User: The target is lactoylglutathione lyase from Eubacteriales: MDKPIEDMRLAQIGFLVNDIEKTKKEFARFFGVEEPETVNSGEFEITKTQYRGEPAPKAKCYMTFFYFGDLQMELIQPNEEPSIWKEHLEQFGEGIHHISFNVKGMQKTISACEDWGMELLQKGEYRRGNGRYAFMDALDSLKVVVELLERDE

The starting design, our first parent, is a 72-residue minibinder: NDDDDENAPVDEDLLEALLEELLDRLDEIGPDATNTDLREVAAEVAAGIESPAYRRRVKNRLLNRATAEYFI

Predicted complex (target, then binder):
């Protein structure tokens, strides 16, 4: 299997937070920008979220985004239902959760990450239905979760 | 709120129309579209709004909503 990540341009840094409204206000104040809008994740009928290999129909989150050129920073506040976001927040607390890369061929890339020693934690489809994400566990090796992002052609 | 006239709520019908245009343009660029492309297209689709403060708020709403369509 070739190296898992072909495009090394970092796309996103994601944080898990307990109170997205409070934390986004602090980041907006620190950066000197207007508070971004908080948005919801999509419905399961579209997202088809799988958490540790099982359908997770009730797993949802609030999200918001800040932008540093081509790098985006994401804040995620999960709901109370089981998900990798909730699991990680409970185990490790608030802070940086993942770094993200754009990929082509999601299943092939997941397999390459698994061969590298990462476990697939969660995957789902975007709200628009034109792409997907996957969270790969690299905490032991890379000290962070690796997120794979893919848009359809 | 008289103090927030420049901060009046964004017209949701306008926002949805501009969001669809933004997303169509991103689809034309394809899967290699960057966050810079996203920001530039958001500014372009909002450019017809005359009020600078309202235009900026619409642009920021477009950017955040478009991002939510493609990311977690």
């Amino acid at each position: 299997m070739d190296k898992p990540i072909e495009d090394m341009r970092l796309a996103q840094i994601g944080f898990l937070v307990n109170d997205i409204e409070k934390t986004k206000k602090e980041f907006a104040r620190f950066f000197g920008v207007e508070e971004p809008e908080t948005v919801n994740s999509g419905e399961f009928e579209i997202t088809k979220t799988q958490y540790r290999g099982e359908p997770a129909p009730k797993a949802k989150c609030y999200m918001t985004f800040f932008y540093f050129g081509d790098l985006q920073m994401e804040l995620i506040q999960p709901n109370e239902e089981p998900s990798i976001w909730k699991e990680h927040l409970e185990q490790f607390g608030e802070g940086i959760h993942h770094i993200s890369f754009n990929v082509k061929g999601m299943q092939k890339t997941i397999s390459a990450c698994e061969d590298w020693g990462m476990e697939l934690l969660q995957k789902g489809e975007y709200r628009r239905g034109n792409g997907r994400y996957a969270f790969m566990d690299a905490l032991d090796s890379l000290k962070v979760v690796v997120e794979l992002l893919e848009r359809d052609e | 709120n008289d103090d927030d006239d420049e901060n009046a709520p964004v017209d949701e019908d306008l926002l949805e129309a501009l969001l669809e245009e933004l997303l169509d343009r991103l689809d034309e660029i394809g899967p290699d579209a960057t966050n810079t492309d996203l920001r530039e297209v958001a500014a372009e689709v909002a450019a017809g709004i005359e009020s600078p403060a309202y235009r900026r708020r619409v642009k920021n709403r477009l950017l955040n909503r478009a991002t939510a369509e493609y990311f977690i």

Reply: All structures and binding outcomes here are computed rather than measured.

User: The first swap is A68R, in binder helix 4, where alanine rests against the target's V39. True or false: mutant and parent should bind about equally.

Reply: False; the mutant is predicted to bind worse. It has no reliable modelled pose, so its contacts are unknown, but arginine may be too long for this spot.

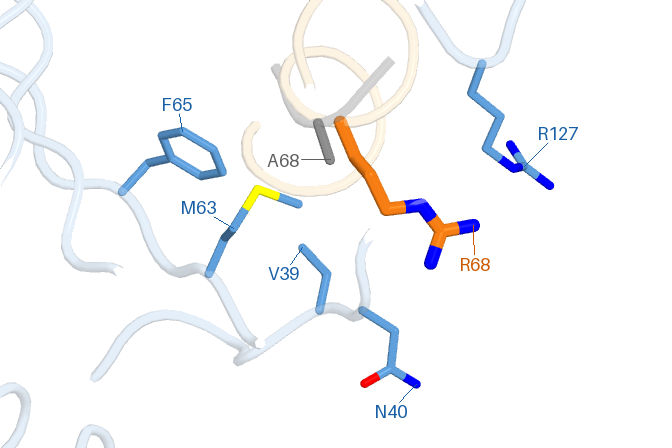
A68R near target V39, M63 and F65, with the old side chain gray, the new one orange and target residues blue. In every panel, a dashed line is a polar contact in that particular model; the text goes by what most predictions agree on, which may be fewer bonds.

User: A68Y puts tyrosine at that same contact with target V39. Should it bind worse than the parent?

Reply: Yes, weaker binding is expected. The pose is again uncertain, but since a neutral ring also hurts, size is a likelier problem than charge.

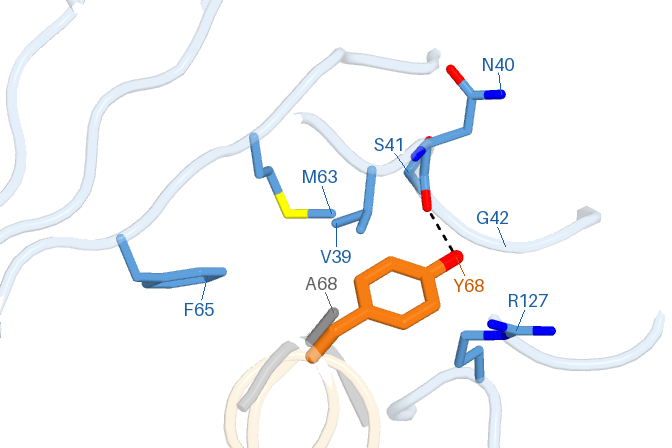
A68Y with target V39, N40, S41 and F65.

User: A68H+I72Y also replaces the binder's last residue, which nestles among target M63, W85, Y133 and F135 and hydrogen-bonds to Q12 through its backbone. What does the pair do to affinity?

Reply: It lowers predicted affinity, and no dependable pose emerges. Both swaps add bulk, so crowding is plausible, though their effects can't be separated.

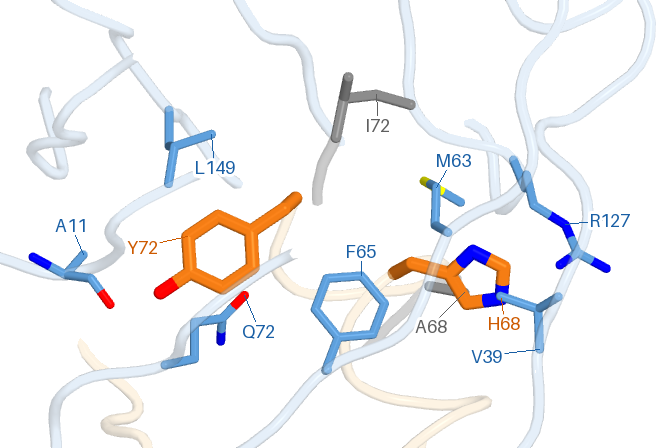
A68H+I72Y laid onto the parent's pose, with target V39, M63, F65 and L149.

User: In G30Y+N35R, the original glycine's backbone hydrogen-bonds to target R151, and the asparagine in helix 3 bonds to target Q72 and the D70 backbone. Improvement or regression?

Reply: A large predicted regression, with no trustworthy pose. Tyrosine might strain a loop that needs glycine's flexibility, or arginine might overshoot asparagine's partners.

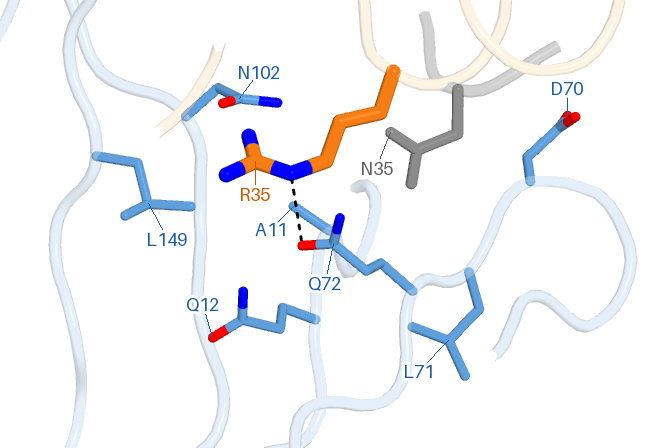
N35R with target A11, D70 and Q72.

User: R39G removes a helix 3 side chain that lies against target Y67 and hydrogen-bonds to the G69 backbone. True or false: binding stays about equal.

Reply: True, as modelled, so the parent stays. Glycine makes no lasting contact, and binder R56 and I72 lose touch with target E34 and F135, respectively. The arginine apparently contributes little overall.

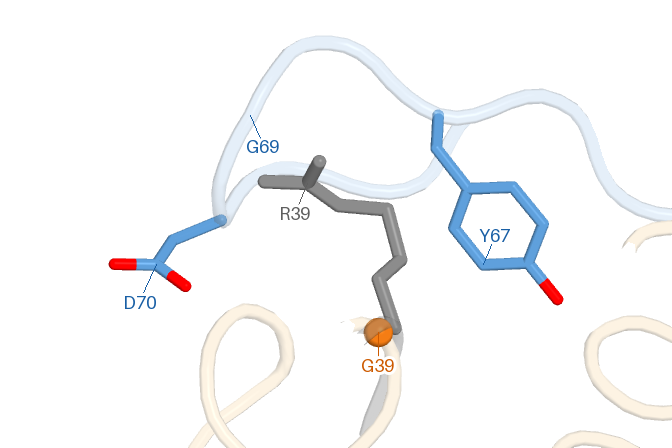
R39G with target Y67, G69 and D70.

User: D27Y+T34N changes a helix 2 aspartate, salt-bridged to target R128, and a loop threonine that grazes target R9 and D70. Should I expect weaker binding?

Reply: Yes, it is predicted to trail the parent. Losing the charge pair could be the cause, but two swaps and an unresolved pose leave that a guess.

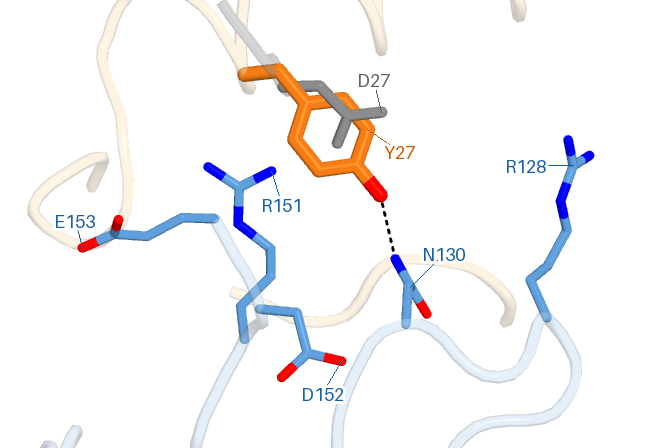
D27Y with target R128, N130 and R151.

User: Binder T67, in helix 4, touches target F65 and Y67 and hydrogen-bonds to the latter. What does T67S do to affinity?

Reply: It raises predicted affinity, and this mutant becomes the parent. Serine no longer presses on target Y67, but keeps that hydrogen bond and the F65 contact and adds a bond to target Q72. Binder N35 also gains a backbone bond to target D70. Dropping the methyl probably lets the hydroxyl settle into a better position.

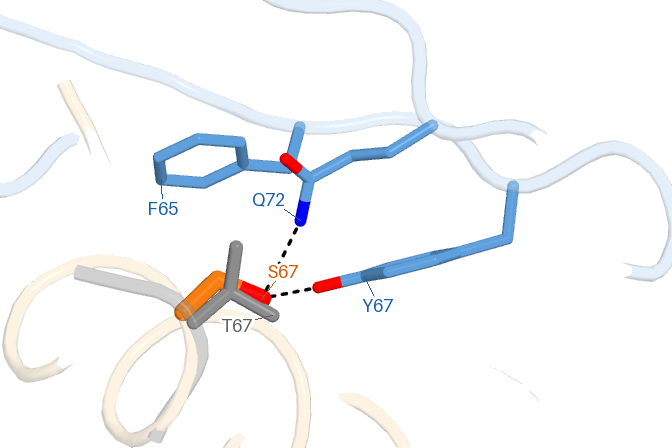
T67S with target F65, Y67 and Q72.

User: R65L replaces a helix 4 arginine that lies against target E37 in a salt bridge. Is it a step up or down from the new parent?

Reply: A step down in computed binding. No pose is convincing, but leucine cannot pair with glutamate's charge, which likely matters.

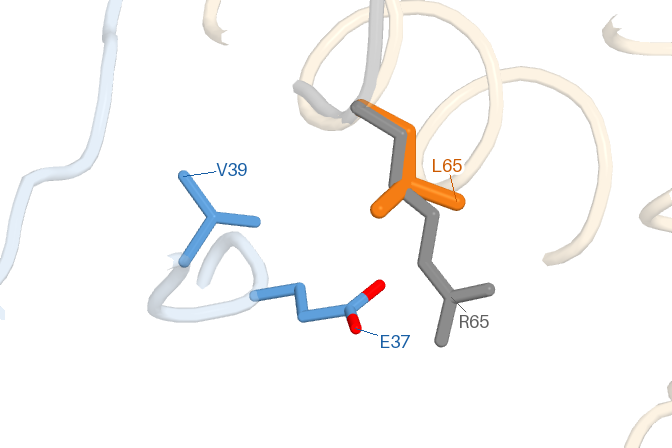
R65L with target E37 and V39.

User: D27E+R61G alters binder residues that form salt bridges in the starting design, to target R128 and E37 respectively. True or false: it binds about as well as the parent.

Reply: False; predicted binding is worse, and the pose is unclear. Glutamate preserves the charge, whereas glycine removes one and may loosen helix 4, but either swap could be responsible.

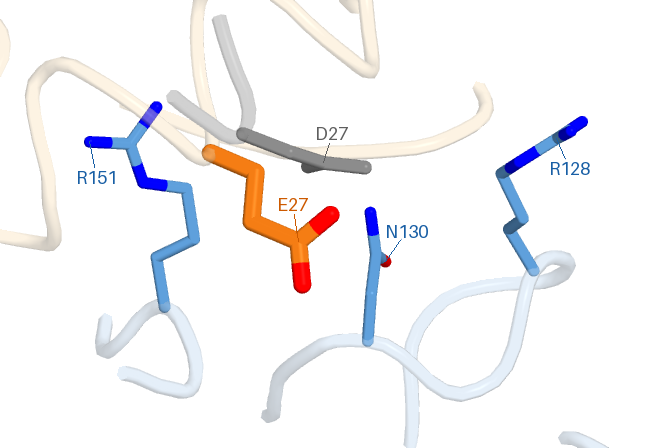
D27E with target R128, N130 and R151.

User: Binder A33, in the loop before helix 3, only brushes target R151. How does A33F affect affinity?

Reply: Predicted affinity rises sharply, making this the parent, with T67S retained. Phenylalanine lies against target R151, and the backbones of binder F33 and P31 both hydrogen-bond to that arginine. Binder E69 trades a bond to the target's R128 backbone for one to N130, while binder S67 loses target Q72 and binder Y70 leaves R128. A flat ring suits arginine's flat, charged end, and may steady the whole loop.

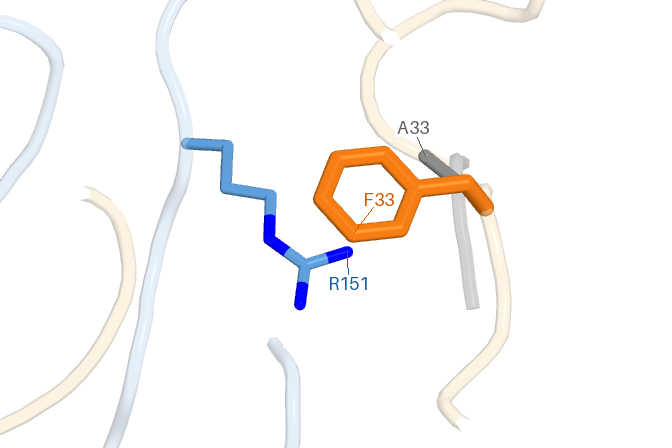
A33F with target R151.

User: F33V puts valine in place of that ring on target R151. Improvement or regression?

Reply: A large regression in predicted binding. Valine still touches R151 and keeps its backbone bond, but the bonds from binder P31 to R151 and binder E69 to target N130 disappear. Binder S67 regains target Q72, evidently without compensating. A small hydrophobic group seems a poor substitute for the broad ring.

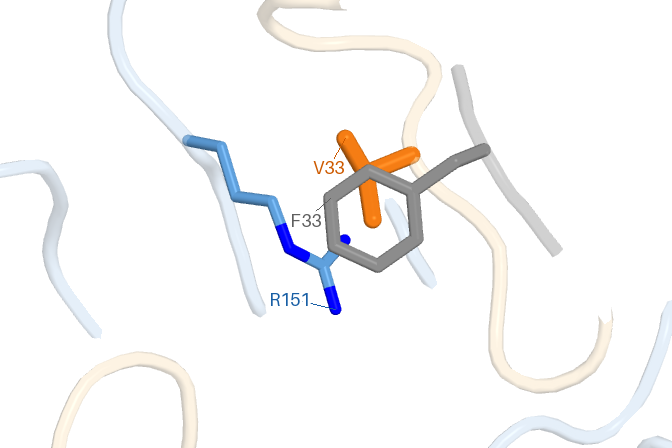
F33V with target R151.

User: R39Q+N64S changes the arginine on target Y67 and G69, plus a helix 4 asparagine bonded to the backbones of target E37 and F65. Should this mutant bind worse?

Reply: No, it is expected to bind better, and both swaps join the parent. Glutamine preserves the arginine's contacts. Serine keeps the E37 bond and sits against that residue but gives up the F65 bond, and binder L63 comes off target Y67. Shorter polar side chains may fit more easily, though the contacts don't clearly explain the gain or say which swap supplies it.

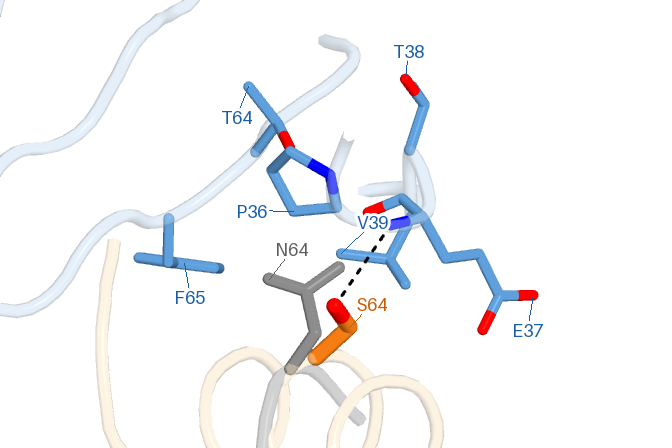
N64S with target P36, E37 and F65.

User: Both swaps in N60Q+E69W are in helix 4. N60 hydrogen-bonds to target E34, while E69 forms salt bridges with target R127 and R128. True or false: mutant and parent bind about equally.

Reply: True, according to the prediction, so neither swap is kept. Glutamine touches target P36 instead of E34. Tryptophan lies against both arginines and keeps the backbone bond to target N130, and binder I72 picks up target S41 and Y126. The packing may offset the lost polar contacts.

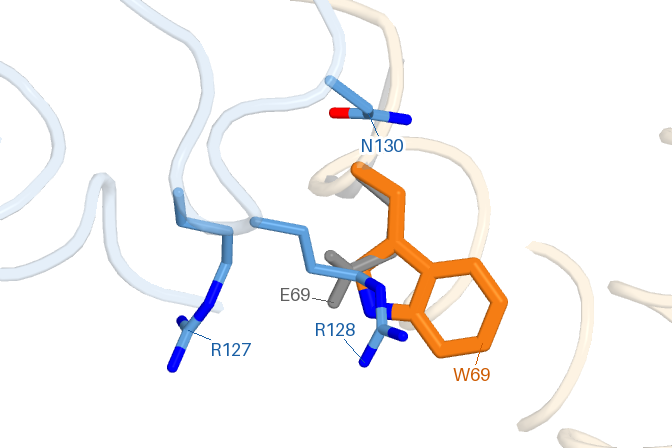
E69W with target R127, R128 and N130.

User: In R57H+F71H, the helix 4 arginine hardly reaches target E34, while the phenylalanine in the binder's tail sits against target F65, Q72 and L149. Should binding be weaker?

Reply: Yes, it is modelled as weaker. Binder H57 hydrogen-bonds to E34, but binder R56 loses its salt bridge there. Binder H71 bonds to target Q72 and R151 but leaves L149. The new bonds may not repay the lost hydrophobic contact or charge pair.

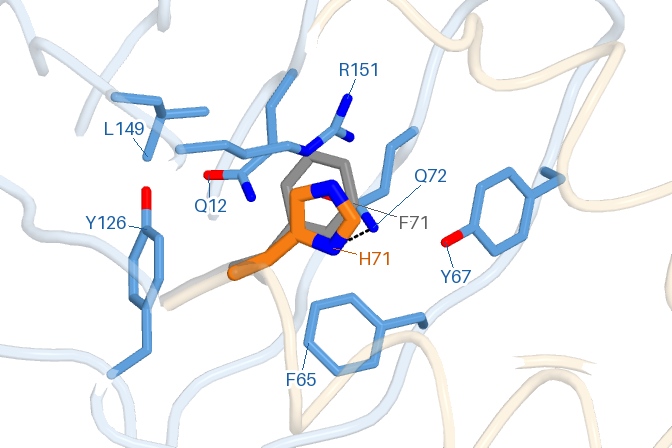
F71H with target F65, Q72, L149 and R151.

User: P31K+R65K replaces the loop proline that touches target E153 and bonds to R151, along with the arginine on target E37. What happens to affinity?

Reply: Predicted affinity falls. Binder K31 keeps the proline's contacts but brings a positive charge close to target K104. Binder K65 keeps the salt bridge without arginine's packing. Repulsion, a looser loop or reduced contact with E37 could each contribute.

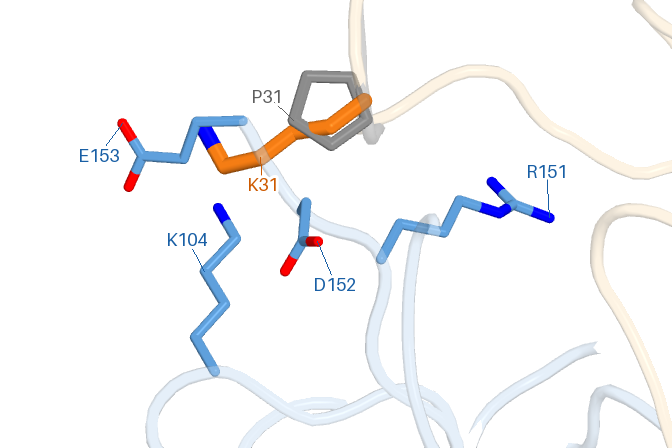
P31K with target K104, R151 and E153.

User: T34L changes only the loop threonine at the fringe of target R9 and D70. Is that an improvement or a regression?

Reply: A predicted regression. Leucine is just as peripheral, while nearby binder T36 loses a hydrogen bond to target D70 and rests against G69 and D70. The cost may be indirect, through a disturbed start to helix 3.

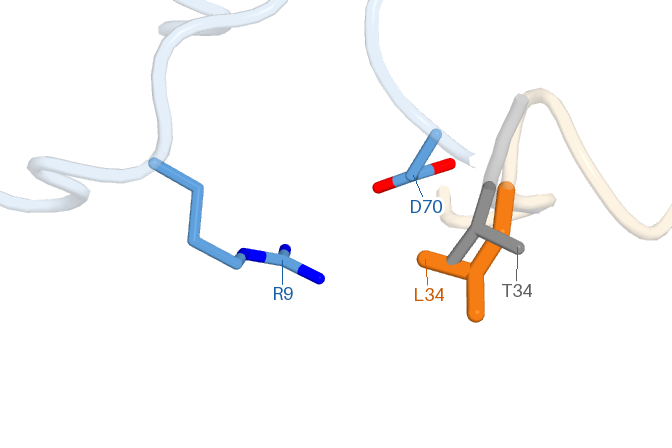
T34L with target R9 and D70.

User: R57V+I72K replaces the arginine skimming target E34 and the terminal isoleucine among target M63, W85 and Y133. True or false: binding is about unchanged.

Reply: False; computed binding is worse. Valine has no stable contact. Lysine still meets W85 and Y133 and adds a bond to the target's S41 backbone, but loses M63. Binder E6 also ends up near the like-charged target E34. Placing a charge in a hydrophobic pocket is a plausible cost, though it isn't tested alone.

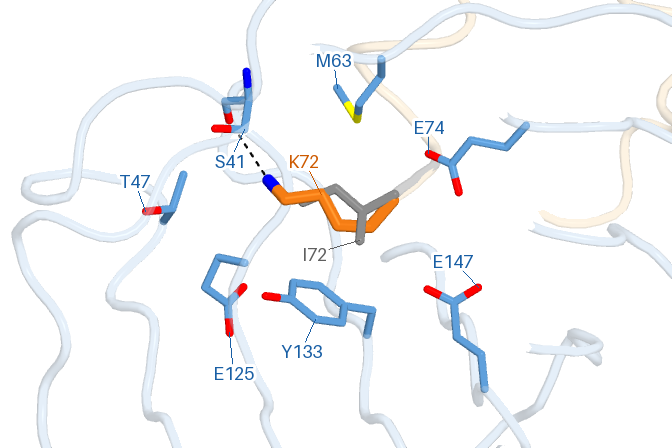
I72K with target S41, M63 and Y133.

User: F33N puts asparagine where the ring lies on target R151. Should it bind worse than the parent?

Reply: Yes, far worse in the prediction. Asparagine hydrogen-bonds to R151 but no longer packs against it. As with valine, binder P31 and E69 lose their backbone bonds to target R151 and N130. The aromatic face appears to be worth more than an extra hydrogen bond.

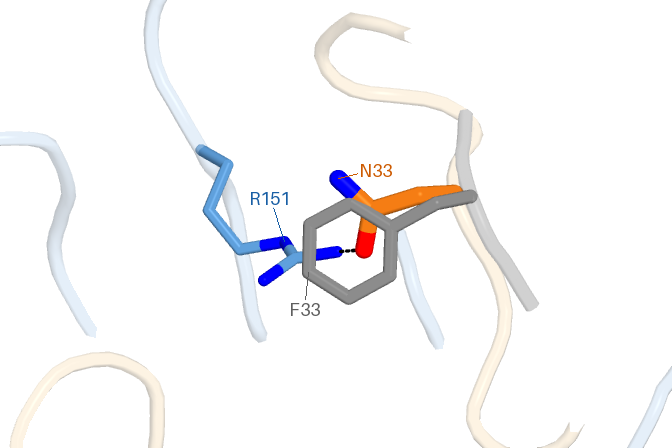
F33N with target R151.

User: Which design comes out best overall?

Reply: T67S+A33F+R39Q+N64S, predicted to bind far better than the start: NDDDDENAPVDEDLLEALLEELLDRLDEIGPDFTNTDLQEVAAEVAAGIESPAYRRRVKNRLLSRASAEYFI

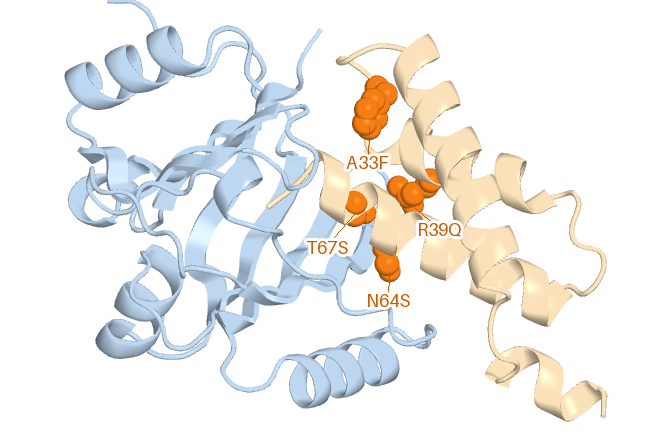
The final complex, with the target pale blue, the binder pale orange and side chains that differ from the start as orange spheres.

User: What does this target want from a binder?

Reply: The predictions most strongly favor an aromatic ring at binder position 33 against target R151, where phenylalanine far outperforms alanine, valine and asparagine. Along helix 4 they favor small residues: serine at 67 by target F65 and Y67, and alanine at 68 on target V39. Serine at 64 and glutamine at 39 are favored as a pair.

The preferred model also keeps binder R61 and R65 on target E37, binder N35 and T36 bonded to target D70, and hydrophobic binder F71 and I72 against target L149, M63, W85 and Y133. Of these, only R65 is tested alone. Charges at binder positions 39 and 69 appear dispensable.

The predictions argue against bulk at binder position 68 and leucine at 34 or 65. More tentatively, since the evidence comes from paired swaps, they disfavor large residues at 30 and 35, polar replacements at 71 and 72, and a positive charge beside target K104.